A minibinder against a probable molybdenum cofactor guanylyltransferase from Bacillales

The binder covered a surface made of an exposed strand edge, the leucine- and alanine-bearing faces of neighboring helices, and a loop near the target's N terminus, with acidic residues around the rim. All complexes here were modeled, and the binding outcomes are predictions drawn from those models rather than measurements.

Target sequence: MMEVGEWRRSSPSERVAGIILAGGASRRMGANKALLSLNGESLIERTVRCLEQVCGRILLSANDPDSFRHLGVECVPDVYPGQGPMAGIHAALMASDRPWNMVAACDMPFISPALLGALLGLAEAGQGQGDPAAAGPEAVIPVIQGRIHPLLALYRKETAAGLERRLQEGELRMTDWVEELDALLVPEEQLEALMGCSPRKAVFNMNRPEDYEEACRMEAED

Starting binder, 66 residues: QRPRSRRRLRIITWSDLRRLVKRAAEKSNPENGFGKQLYRRFLKFEAKQKANGRFFEDFDYAEARQ

Structure prediction before any mutation:
Amino acid sequence: MMEVGEWRRSSPSERVAGIILAGGASRRMGANKALLSLNGESLIERTVRCLEQVCGRILLSANDPDSFRHLGVECVPDVYPGQGPMAGIHAALMASDRPWNMVAACDMPFISPALLGALLGLAEAGQGQGDPAAAGPEAVIPVIQGRIHPLLALYRKETAAGLERRLQEGELRMTDWVEELDALLVPEEQLEALMGCSPRKAVFNMNRPEDYEEACRMEAED
Amino acid sequence: QRPRSRRRLRIITWSDLRRLVKRAAEKSNPENGFGKQLYRRFLKFEAKQKANGRFFEDFDYAEARQ
């Protein structure tokens, strides 16, 4: 049970869809990595459990949706197959009926509702700040360990248009897409202020087999 | 040449953060309590830093790129 004094469970927001990037069952570590168990729960299950506390709807982007049928989560096929995480985000944004969309890759087993809630709260606070002609930010993106994290961020549905253009042109760099957005970048120390703890653990990635052993150690330390 | 518009990628300042979390708390409702939680966490952090004699410094992109 996770309880951080003030960070008690709230109802998930119906204004937010969670978009989980499970990668592919492609040739390497994609879907298999998502199904690895950490402390009795697969990485994908951990991601669903985390996003469900914040998001009122969950959409799954995966190249092998049959591997994830047991989760009972709505899968969204790519519109532009075979073009990496950008294609998954695009398809899910197109399918989403929510103004905000919380994107999370499932290779980050230590993301938390506190982090996601911080991003969402800032996104909603930025909307309609007294100027009806201003839509507010199109995205809220953390800056942790000196890097932006586009695969752990919040995006408006309307940003799908820029993704579609890039997918059609073969321009698959996520940071190039993010740079064209009206985005709020949230620095690490400010995230810490909102979360009550360092956000650095949240962006630990399980990319290689030895990362699994590190994740087990990090989980035991909690 | 990169446009000089601050509305594309904007790193929020501590002043921006305070304003935003206060607004998030004002927008909170029973079904979505994140705004109130964010404001309480921010105030607790601010009080702790003040008690420790720390001052808030904004992230400086130009300085960090040197």

The binder laid a short strand along the target's strand and set two helices beside it. Each variant was made from the best design so far, the incumbent, and compared with it. Swaps always refer to binder residues.

Arg8Tyr/Lys27Asn was predicted to bind more weakly. In the loop before the binder's strand, Arg8 had hydrogen bonded to the backbone of target Glu180 and Ala183, whereas tyrosine only grazed that region. On the first helix, Asn27 traded lysine's bonds to the backbone of target Glu124 and Gln127 for one to Gln129. Either change could have been responsible.

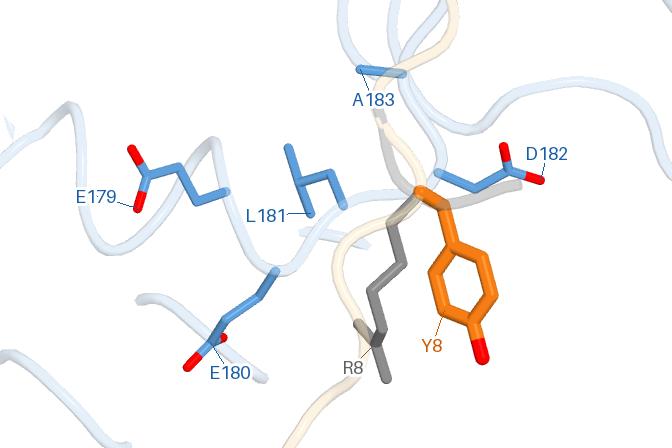
Arg8Tyr near target Glu180 and Ala183, with the old side chain gray, the new one orange and target residues blue. Here and below, any dashes link polar atoms that lie close in one sampled model; only those that persist from model to model count as bonds in the text.

With Asn32His/Arg40Phe, computed binding stayed about level. The loop histidine gained a backbone hydrogen bond to target Ser10 and rested against Ser13, to no net benefit. On the second helix, Arg40 had only brushed target Glu6, and phenylalanine found no lasting partner.

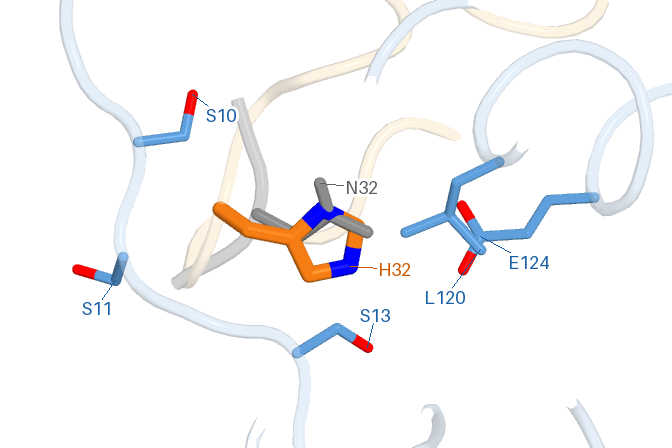
Asn32His beside target Ser10, Ser11 and Ser13.

Arg7Ser/Arg23Pro was inferior by the score. Loop position 7 hardly engaged the target with either residue. Arg23 had leaned on target Ala125 and bonded to its backbone; proline did neither, and binder Leu17 and Leu20 lost contact with target Leu122. Proline lacks the amide hydrogen a helix needs, so it may have disturbed the first helix.

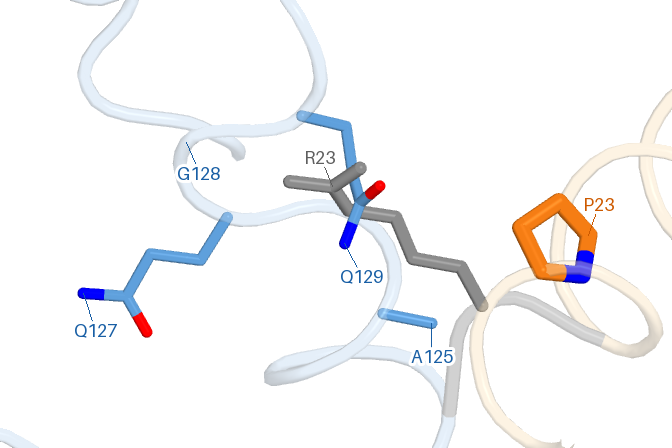
Arg23Pro near target Ala125 and Gln127.

Leu9Lys/Leu17Arg was expected to hurt badly, and the variant could not be placed reliably on the target. Leu9, on the strand, had sat against target Val178, Glu179 and Leu185, and Leu17, on the first helix, against Leu122, Gln190 and Leu194. Burying charge in these largely nonpolar sites was probably costly, though the two swaps were not separated.

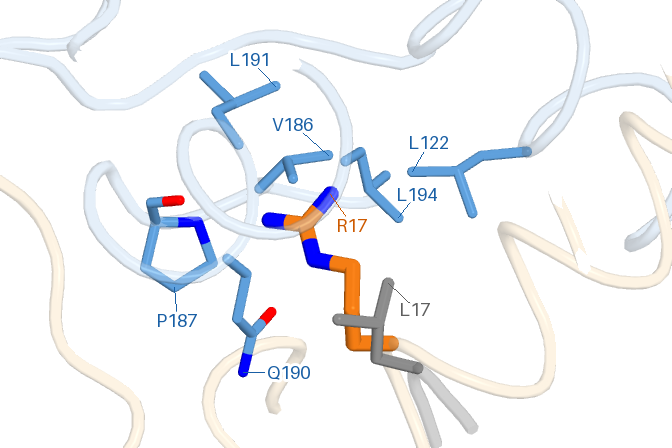
Leu17Arg near target Leu122, Gln190 and Leu194, with the variant laid onto the earlier design's pose.

Arg23Glu/Arg41Ile made little difference to predicted binding. Glu23 gave up the backbone bond to target Ala125, suggesting that this bond was dispensable. On the second helix, Ile41 kept arginine's packing against target Trp7 and Leu194 and added Glu6, so a positive charge did not seem necessary there.

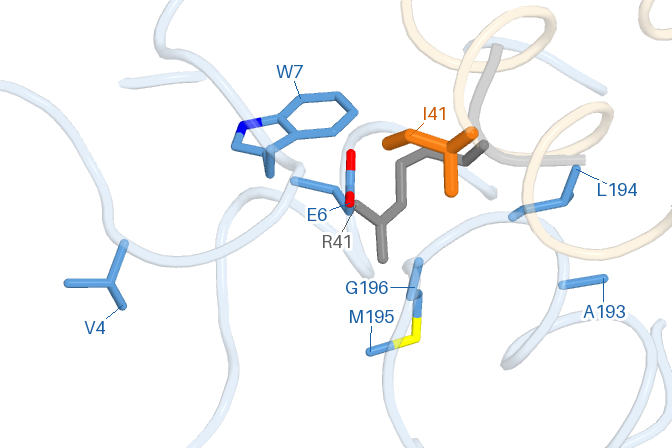
Arg41Ile among target Glu6, Trp7 and Leu194.

Computed binding fell sharply with Trp14Asn/Arg40Asn. Early in the first helix, Trp14 had spread its rings over target Glu189, Gln190 and Ala193, and asparagine offered only a hydrogen bond to Gln190. Asn40 had no stable contact, but that position had already tolerated phenylalanine, making the lost tryptophan the likelier cause.

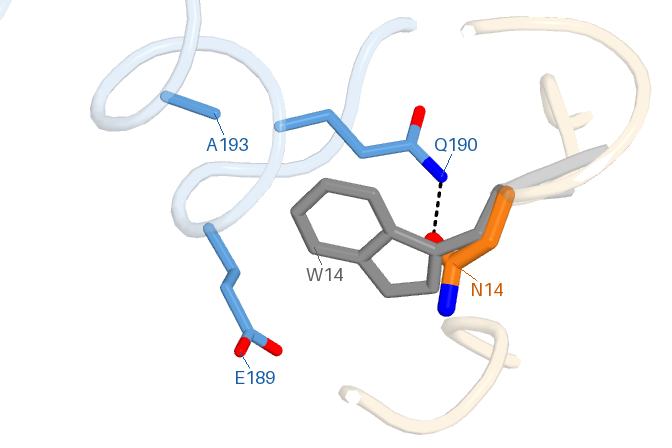
Trp14Asn beside target Glu189, Gln190 and Ala193.

Arg7Gln/Trp14His was predicted to bind far more weakly. Position 7 remained clear of the target. His14 scarcely reached target Gln190, and binder Ile12 lost its backbone bond to that residue. Together with the asparagine result, this suggested that the site needed a broad, mostly nonpolar surface that a small polar ring could not supply.

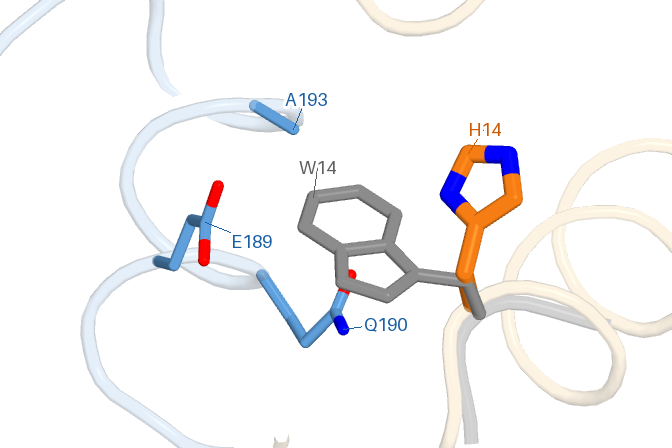
Trp14His beside target Glu189, Gln190 and Ala193.

Leu38Arg/Arg40His proved much inferior by the score. Leu38, on the second helix, had nestled among target Trp7, Ala118, Gly121 and Leu194. Arginine kept only Leu194, the binder shifted, and the first helix lost several contacts. With His40 making no lasting contact, the probable cause was a long, charged side chain in a snug nonpolar hollow.

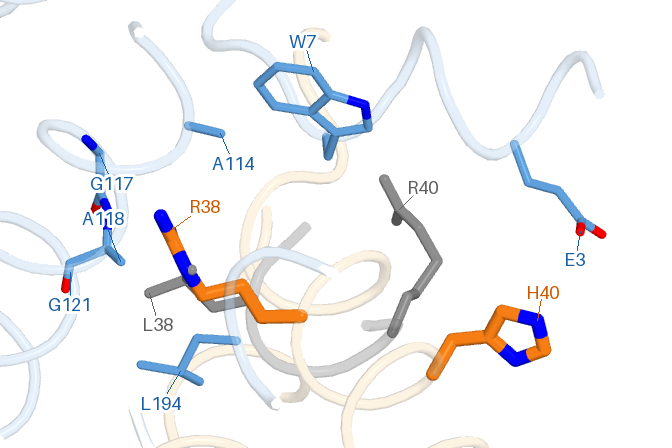
Leu38Arg/Arg40His with target Trp7, Ala118, Gly121 and Leu194.

For Arg10Phe/Gln37Leu, computed binding went down steeply. Phe10 preserved the strand's backbone pairing with target Ala183 and Leu185 but lost arginine's packing on Leu184. On the second helix, Leu37 still lay against target Glu6 and Trp7 but could not make glutamine's hydrogen bonds to target Ser10 and the backbone of target Arg8. Both losses may have mattered.

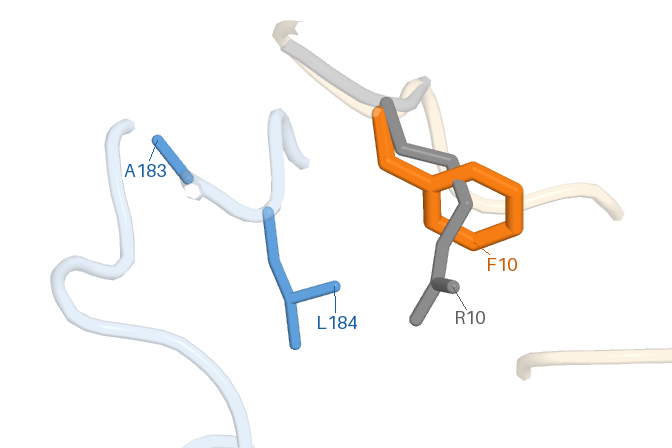
Arg10Phe beside target Ala183 and Leu184.

Glu31Asp/Phe34Tyr was expected neither to help nor to hurt. Loop position 31 lost only a glancing contact with target Ser11. On the second helix, Tyr34 stayed against target Trp7 and Gly117, exchanged Val54 and Leu120 for Gly121, and hydrogen bonded to the backbone of Gly117 and Ala118. Binder Gln37 lost its bond to target Ser10, so gains and losses perhaps canceled.

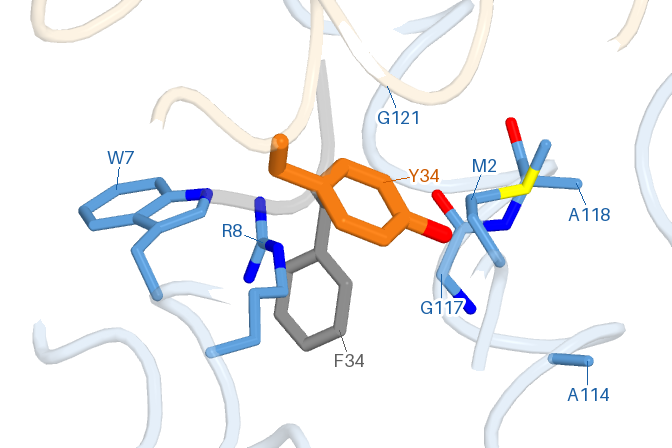
Phe34Tyr near target Trp7, Gly117 and Ala118.

Ile12Met/Lys27Gln was about even with the incumbent by the score. Just past the strand, Met12 retained isoleucine's backbone bonds and its packing on target Leu184, Val186 and Gln190. It also reached target Leu122, which binder Leu17 no longer touched. Gln27 dropped lysine's hydrogen bonds, hinting that they contributed little.

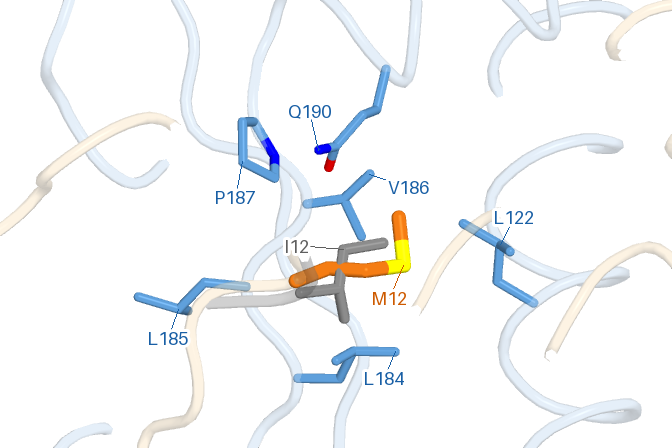
Ile12Met among target Leu122, Leu184, Val186 and Gln190.

Arg10Asp/Arg41Tyr was predicted to bind much more weakly. Tyr41 extended arginine's contacts to target Met195 and Gly196. Asp10 kept the strand pairing but lost the packing on target Leu184, as phenylalanine had. It also put negative charge near target Asp182, with which Arg10 had formed a salt bridge in several variants. The two results pointed toward arginine at position 10, although neither isolated it.

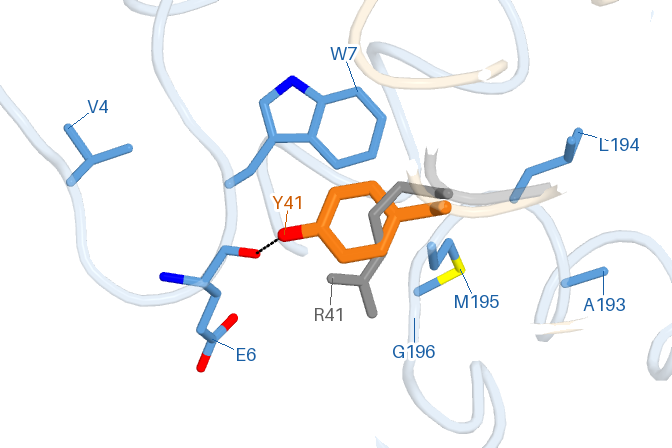
Arg41Tyr among target Trp7, Leu194, Met195 and Gly196.

Computed binding went up with Arg7Ser/Lys27Met, and this variant became the incumbent. Ser7 only skimmed target Glu179. Met27 replaced lysine's hydrogen bonds with packing against target Glu124, whose side-chain carbons may suit a flexible nonpolar partner. The salt bridge from binder Arg10 to target Asp182 appeared too, but it had also formed in weaker variants. Neither swap could be credited alone.

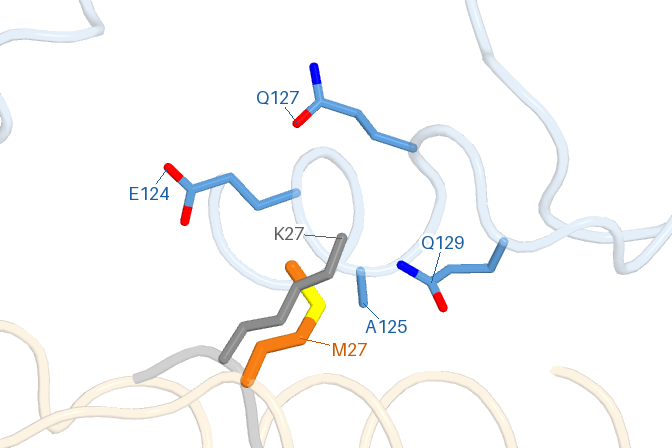
Lys27Met beside target Glu124, Ala125 and Gln127.

Phe34Leu/Arg41Asn was predicted to bind more tightly than the new incumbent and replaced it, carrying Ser7 and Met27 forward. Leu34 held on to target Trp7, Gly117 and Leu120 while losing Ser10. Asn41 kept arginine's packing and backbone bond at target Leu194 but released Glu6 and Trp7. Farther along the second helix, binder Phe45 gained target Glu192. Smaller side chains may have let the helix settle better, but the contacts did not clearly explain the gain.

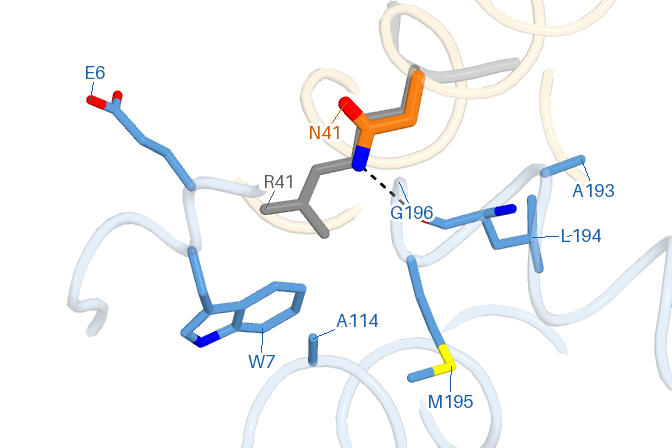
Arg41Asn near target Glu6, Trp7 and Leu194.

Gln1Arg/Arg65Glu left predicted binding essentially unchanged. These positions, at the N terminus and in the third helix, had no steady hold on the target before or after, which probably explained why altering their charges mattered so little.

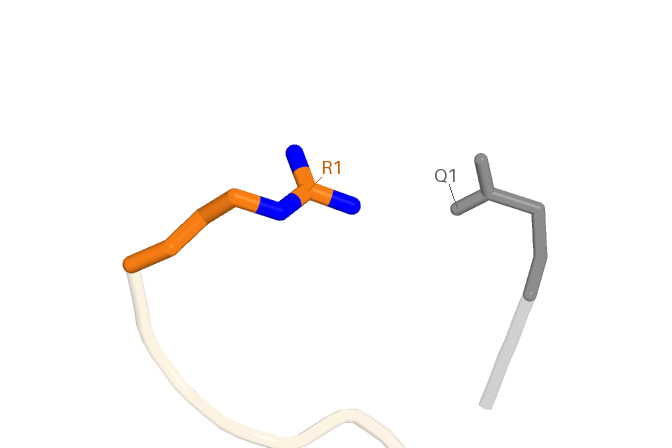
Gln1Arg, with the old binder laid onto the new pose and no target residue close enough to draw.

Arg65Glu/Gln66Phe was neither superior nor inferior by the score. Both positions had been free of the target. Glu65 now formed a salt bridge with target Arg147 and backbone bonds with Gly146 and Ile148, while the terminal Phe66 rested on Ile148, Thr175 and Glu179. Why these additions brought no gain was unclear; pinning down a mobile chain end may have offset them.

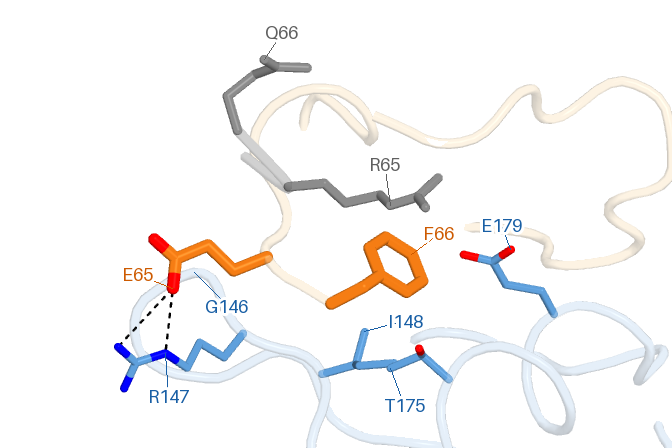
Arg65Glu/Gln66Phe with target Arg147, Ile148, Thr175 and Glu179.

The best design overall carried Arg7Ser/Lys27Met/Phe34Leu/Arg41Asn. It was predicted to bind more tightly than the starting binder, and its interface was modeled with confidence.

Final binder: QRPRSRSRLRIITWSDLRRLVKRAAEMSNPENGLGKQLYRNFLKFEAKQKANGRFFEDFDYAEARQ

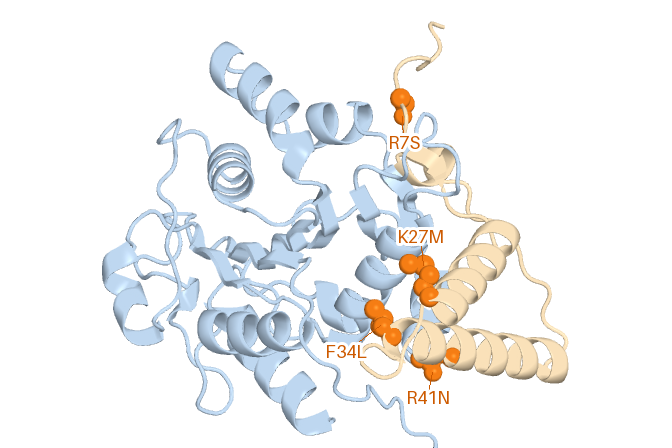
The final complex, with the target pale blue, the binder pale orange and the side chains that differ from the start as orange spheres.

The predictions favored a binder strand paired with target Ala183 and Leu185, with leucine at binder position 9, arginine at 10 to reach target Leu184 and Asp182, and isoleucine or methionine at 12. Binder Arg8 suited the acidic loop beside that strand. On the helices, they favored a large aromatic at 14 over target Glu189, Gln190 and Ala193, and leucines at 17 and 38 against the nonpolar patch around target Leu194, with a hydrogen-bonding glutamine kept at 37. Methionine at 27, leucine at 34 and asparagine at 41 belonged to the improving pairs, while position 40 and the chain ends seemed to matter little.

Since every swap came with a partner, the cautions were inferences too. The predictions argued against charge at binder positions 9, 17 and 38, small polar residues at 14, replacing Arg10, and proline within the first helix.